Nanobody variants against a helical site on a hemerythrin domain

The site on this hemerythrin HHE cation binding domain-containing protein from Sphingomonadaceae poses a problem of mixed chemistry. Its helices expose aromatic and aliphatic side chains among acidic and basic ones, so a binder must cover a greasy patch while leaving the nearby charges paired or solvated. All structures and binding outcomes here come from computation, not measurement.

Target sequence: MNPEAMLGTLEGHHRDIMAGLREIRRHCGEENPNSRELADAREQLTASSLSRSRYVSEVIVPTLLKDADDGLRTELSELLFATATKRMISRAHIAEWTSTSIEADWSGYCAAARDIWPMMEEQIARETRVLAARLKHR

Starting nanobody, numbered sequentially along the chain: QVQLVESGGGLVQAGGSLRLSCAASGFTFSDYNMAWFRRAPGKEREFVAAISLSGSSRFYTDSVKGRFTISRDHAKNTVSLQMNSLRPEDTAVYYCATGVSPEIIEYWGQGTRVTVSA

The two are predicted to dock like this:
Amino acid sequence: MNPEAMLGTLEGHHRDIMAGLREIRRHCGEENPNSRELADAREQLTASSLSRSRYVSEVIVPTLLKDADDGLRTELSELLFATATKRMISRAHIAEWTSTSIEADWSGYCAAARDIWPMMEEQIARETRVLAARLKHR
Amino acid sequence: QVQLVESGGGLVQAGGSLRLSCAASGFTFSDYNMAWFRRAPGKEREFVAAISLSGSSRFYTDSVKGRFTISRDHAKNTVSLQMNSLRPEDTAVYYCATGVSPEIIEYWGQGTRVTVSA
């Protein structure tokens, strides 16, 4: 698998996640939830984030580990730890906030969601810093 | 054999503080990420906090951010959870944990009970 194709795929995942975050953010700008549209948006963002995590852990990281020095191995280990931990936090958030609980406490949901958005954006930035640079330089 | 032994639990009034400690043995402590989970009465275990093997990355569930601090001491092979501004909803059995990843825990301590009274 060539590094240019891998970088393009990673960037596509990042774009999908950013689009999903913008959609959730737009919903939380409204006074009231649109339950069906919000549920669809949350489901799509979850799928996009999982696809990115799977691609990083199953394709990119194993490829980079083949030639990794100790420094890169440590950075990749920290990246995978961050990814797994953030996914666990996101799953707990999704499980806590059902359509019923969101309708019962809209402002509470949006406050909780505002903590999730920067976490997901930070992961994209970390992947760009650690992975994209190395894929560009082979 | 891997052992994780928690201590520091007890009864405390709301607004108070507790410091939990977990002594780890039977493995190379510095090679493992560490986490705290808790189980409230009638609920499933939930993630509380995690710290990376180097200590450089720390993560918290939303309900404890700004109140709880995870730390580790490689010289003593301990991981700690400083819990400030405790609330009744923090009442739970707290477990020290480690494994392949934060999502795949292989080893659990026996737990230490924390009760926060109103």

At the start, binder N33, A50, S52, S57, F59 and P102 surround target F81. The CDR2 serines S52, S54, S56 and S57 hydrogen-bond to target E78. Framework residues F37 and F47 cover target M88, and E103 in CDR3 forms a salt bridge with target R87.

1. If we introduce I51H, we see much looser predicted binding. Binder I51, in CDR2, only grazes target F81, and the variant has no reliable pose. So marginal a contact hardly explains the loss; the isoleucine may instead support the loop in a way that polar histidine cannot.

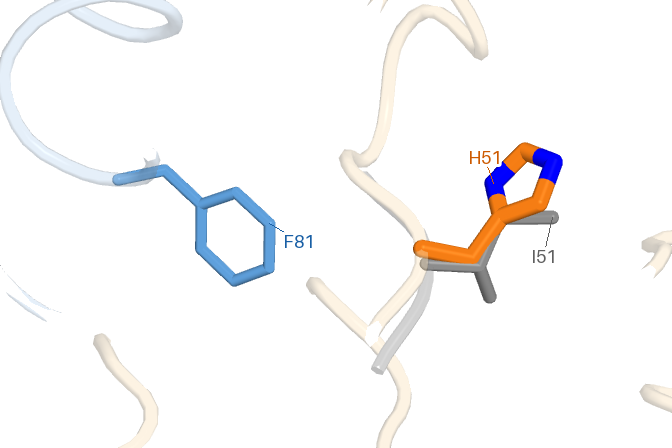
I51H beside target F81, with the old side chain gray, the new one orange and target residues blue. Throughout, dashed lines are the polar contacts of just the one model drawn; only those that persist from model to model count as bonds in the text.

2. The S54Y variant is assessed next, and its predicted binding is far weaker than that of the current lead, still the starting design. Binder S54 hydrogen-bonds to target E78, whereas the tyrosine variant cannot be placed with confidence. The ring probably carries its hydroxyl too far out to replace the serine's.

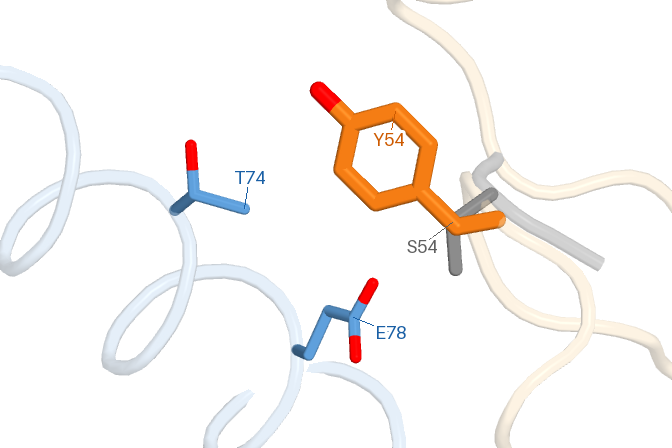
S54Y with target T74 and E78.

3. Binding is evaluated for S52R/L53Q/P102M, which hurts it badly in the prediction. In the lead, binder S52 bonds to target E78 and touches F81, binder L53 brushes target S77, and binder P102 rests on target F81, A84 and T85. No dependable pose emerges. Arginine may crowd position 52, though this variant cannot separate the three changes.

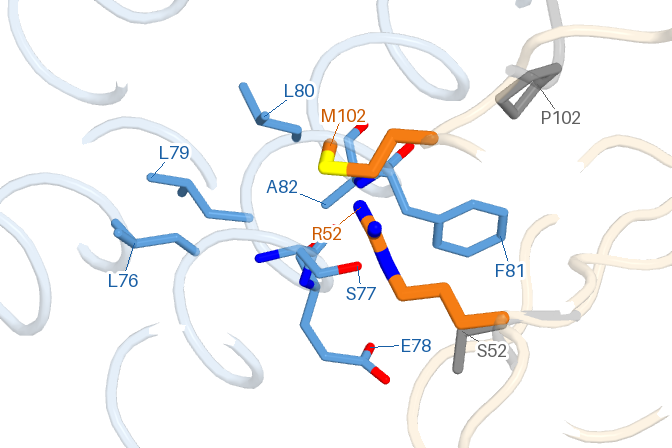
P102M and S52R laid onto the earlier pose, with target residues including E78 and F81.

4. What P102M alone does to predicted binding is improve it greatly, and this variant becomes the current lead. The CDR3 methionine keeps proline's contacts with target F81 and A84, though not T85, and binder E103 now also lies against target R87. A flexible nonpolar side chain may fit this patch better, and removing proline may let the loop settle. This points to the CDR2 changes as the trouble in variant 3.

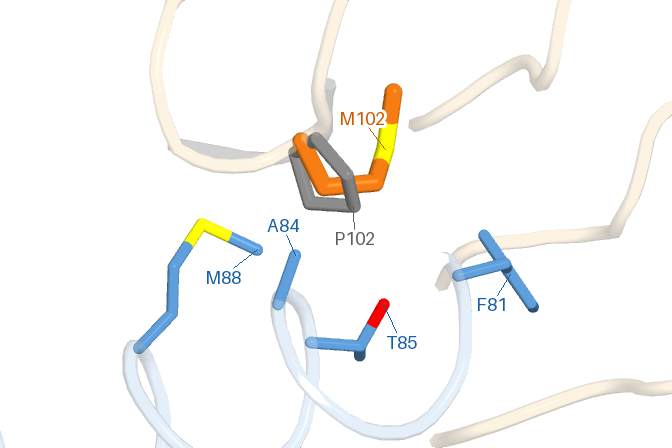
P102M with target F81, A84, T85 and M88.

5. The L53R variant is classed as affinity-reducing in the prediction. Like leucine, arginine only skims target S77. Meanwhile binder M102 loses its packing against target A84, and binder E103 its packing against target R87, suggesting that this CDR2 change disturbs how CDR3 sits.

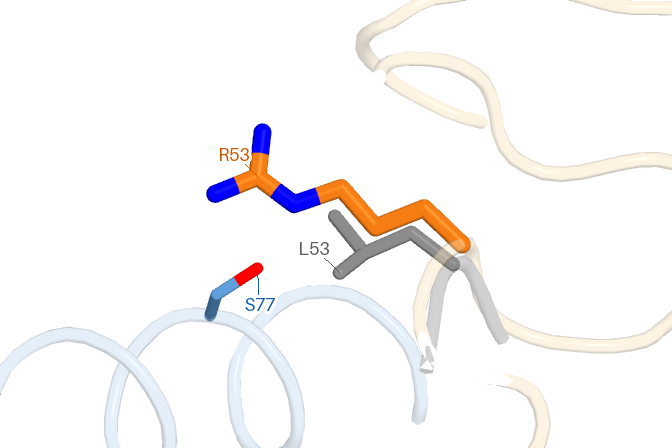
L53R beside target S77.

6. If we introduce S56R, we see tighter predicted binding, and the change joins P102M in the current lead. The serine's hydrogen bond to target E78 gives way to packing against target T74 and E78 and a salt bridge with E75. A long, positive side chain plausibly suits this acidic end of the site. In this lead, binder M102 also reaches target T85, and binder E103 pairs with both target R87 and R91.

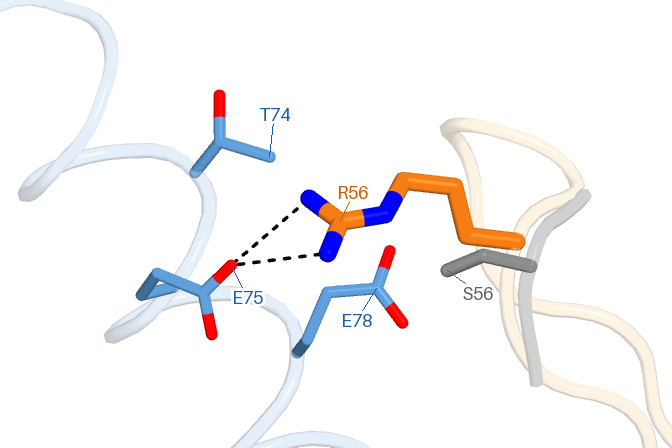
S56R with target T74, E75 and E78.

7. It is L53R/R58A/E103D that is assessed here, and its computed binding is weaker than the current lead's. Binder R53 hydrogen-bonds to target S77, while CDR2 position 58 has no lasting target contact before or after. Binder D103 keeps the salt bridge to target R87 but loses the one to R91 and the packing on A84 and R87. Binder M102 also leaves target T85. Aspartate's shorter reach may contribute, although L53R is suspect too.

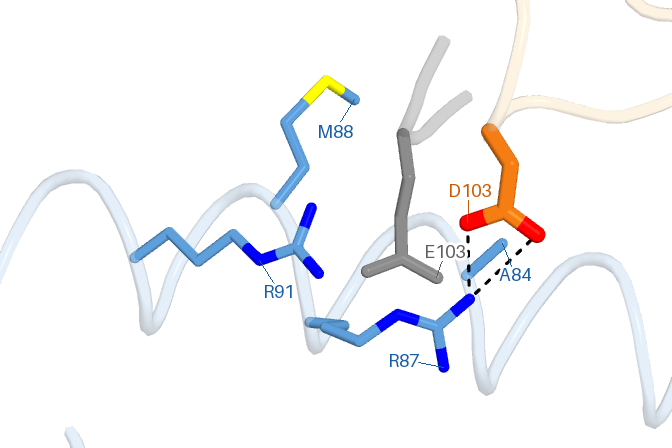
E103D with target A84, R87, M88 and R91.

8. Binding is evaluated for L53R alone, now on the lead carrying R56, and the change is predicted to hurt it severely. Contact with target S77 stays marginal, while packing is lost between binder M102 and target T85 and between binder E103 and target R87. As in variant 5, the cost seems to fall on CDR3.

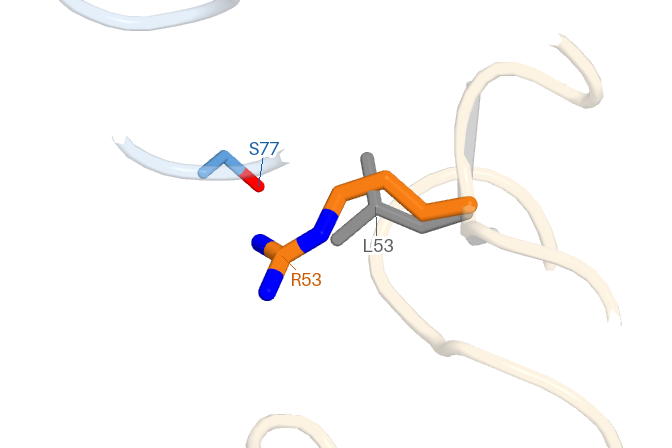
L53R next to target S77.

9. What S52Q/S57N/F59Q does to modelled binding is reduce it sharply. Binder Q52 and N57 still touch target F81 but no longer bond to E78. Binder F59 spans target F81, A82, T85 and K86, whereas Q59 meets only T85. The pose shifts, separating binder S54 from target E78 and binder F47 from target M88. New contacts, including a salt bridge from binder R39 to target E96, do not compensate. Together, the amides appear to be poor substitutes for compact hydroxyls and a broad ring.

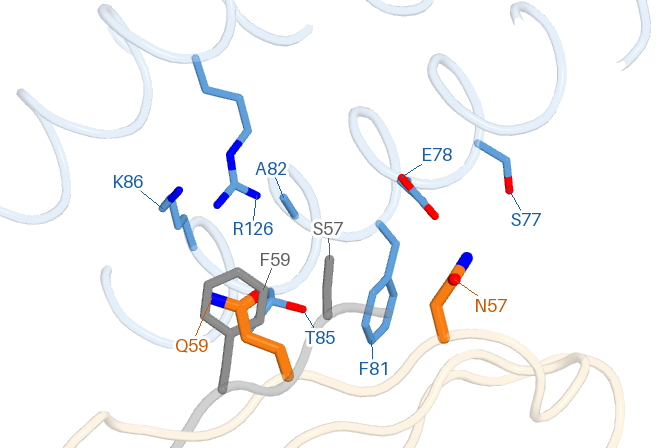
F59Q and S57N with target residues including E78, F81, A82, T85 and K86.

10. For L53W/S57T/E103D, the predicted classification is affinity-reducing. Binder W53 gains packing against target T74 and S77 and a hydrogen bond to S77, and binder T57 preserves serine's contacts with target E78 and F81. Binder D103 retains both salt bridges and its contact with target A84, but stops packing against target R87. That loss may matter, but the contacts do not clearly explain the result.

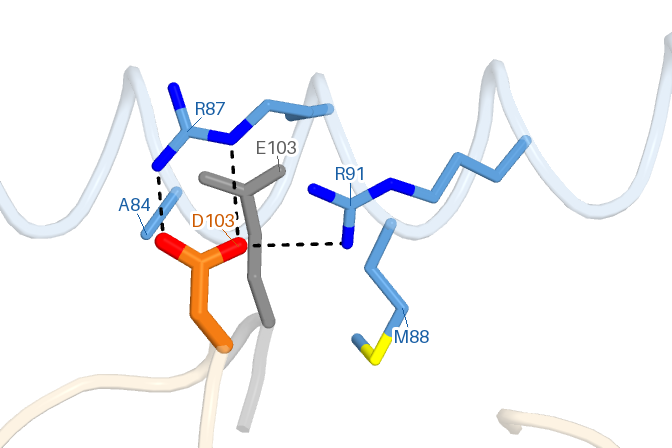
E103D among target A84, R87, M88 and R91.

11. If we introduce N33W/S57P/F59Y, we see far looser predicted binding. All three original residues, including N33 in CDR1, touch target F81, and the variant has no trustworthy pose. Tryptophan adds bulk, proline removes the hydroxyl that bonds to target E78, and tyrosine adds a polar group to a packing surface. Any of these could be responsible.

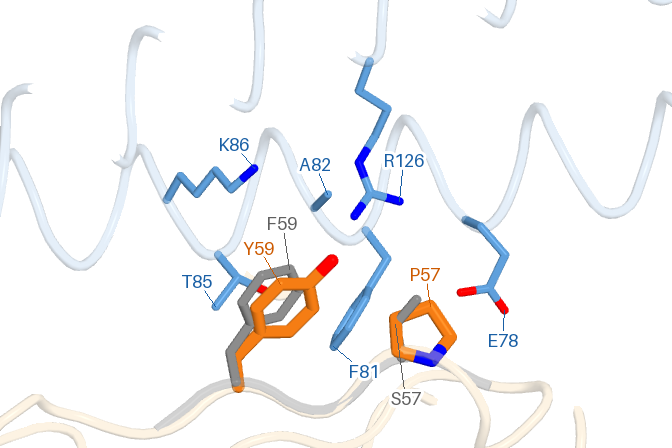
F59Y and S57P laid onto the earlier pose, with target residues including E78, F81 and K86.

12. The N33D/L53R/R58A variant is assessed here, and its predicted binding is stronger than the current lead's, so all three changes are carried forward. Binder D33 lies against target F81 as asparagine does, binder R53 only grazes target S77, and position 58 still makes no steady contact. These contacts do not explain the gain. Since L53R alone is unfavorable, adding an acid and removing another arginine may offset its charge, but no single change can be credited.

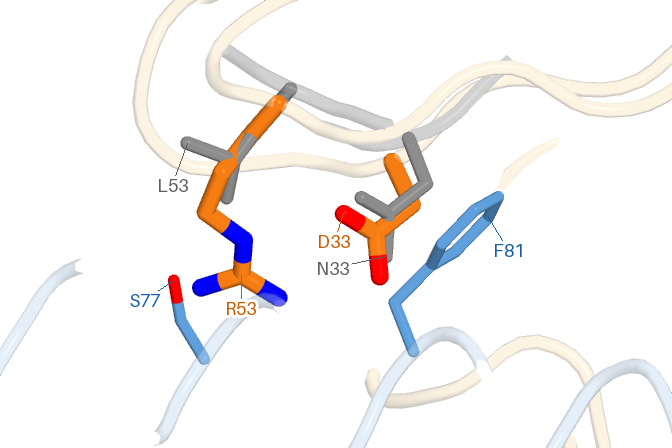
N33D and L53R with target S77 and F81.

13. Binding is evaluated for S52I, which is predicted to hurt it greatly. Binder S52 bonds to target E78 while fitting against F81, and with isoleucine no pose is assigned confidently. The branched side chain cannot make that hydrogen bond and is probably too large for the space.

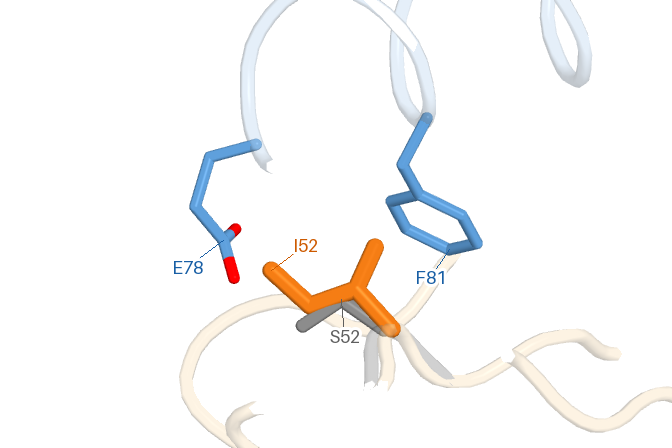
S52I laid onto the earlier pose, with target E78 and F81.

14. What S52L/R56G/M102P does to predicted binding is reduce it steeply, leaving no reliable pose. The changes remove the hydroxyl bonded to target E78, the arginine lying along target T74 and E78, and the methionine covering target F81, A84 and T85. Earlier single changes suggest that each position matters, though their shares here are unknown.

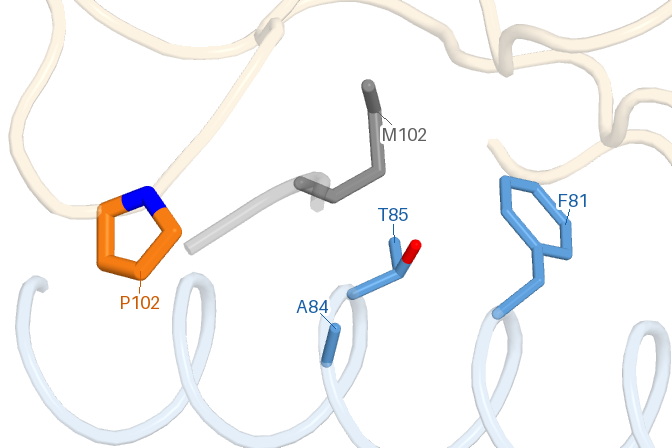
M102P laid onto the earlier pose, with target F81, A84 and T85.

15. The S57T/A58T/M102P variant is classed as strongly affinity-reducing in the prediction. In the lead, binder S57 engages target E78 and F81, binder A58 has no steady partner, and binder M102 covers target F81, A84 and T85. The variant's placement is uncertain. Restoring proline is the likeliest cause, given variant 4 and the contacts that T57 keeps in variant 10, but it is not isolated here.

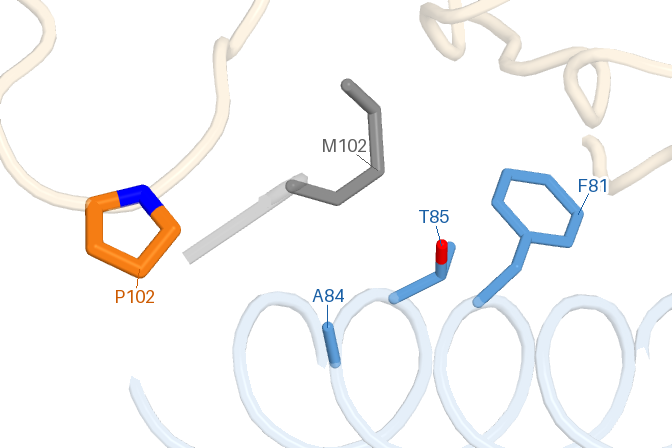
M102P overlaid on the earlier pose beside target F81, A84 and T85.

The best design overall is variant 12, which carries N33D/L53R/S56R/R58A/P102M. Its interface is confidently modelled, and its predicted binding is far stronger than the starting nanobody's.

Final sequence: QVQLVESGGGLVQAGGSLRLSCAASGFTFSDYDMAWFRRAPGKEREFVAAISRSGRSAFYTDSVKGRFTISRDHAKNTVSLQMNSLRPEDTAVYYCATGVSMEIIEYWGQGTRVTVSA

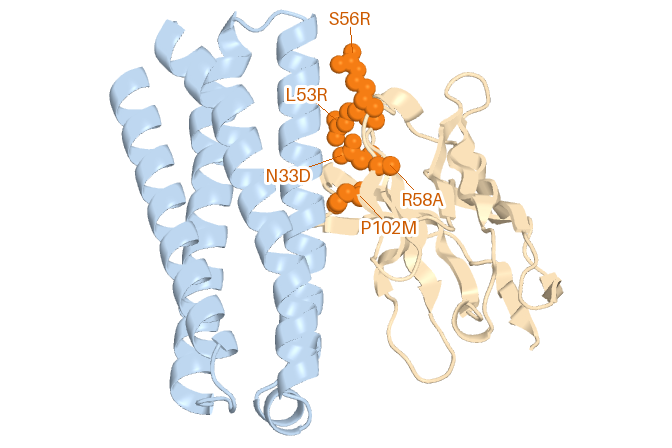
The whole final complex, with the target pale blue, the binder pale orange and side chains that differ from the start as orange spheres.

The predictions favor a binder that encloses target F81 while offering small hydroxyls to target E78. Binder serines 52, 54 and 57 supply those hydrogen bonds, and binder F59 lays a ring across the neighboring helix surface. Framework F37 and F47 cover target M88, although neither is varied.

The clearest predicted gains come from flexible, nonpolar methionine at binder position 102 and arginine at 56. The arginine's packing against target T74 and E78 persists in the final design, while its salt bridge to E75 does not. At binder position 103, glutamate seems better suited than aspartate to target R87 and R91, though the evidence comes only from combined changes.

The predictions disfavor larger side chains at binder positions 52 and 54, histidine at 51, proline at 102, and amides at 52, 57 and 59 together. They also disfavor introducing arginine at 53 on its own, as it accompanies a gain only alongside both N33D and R58A.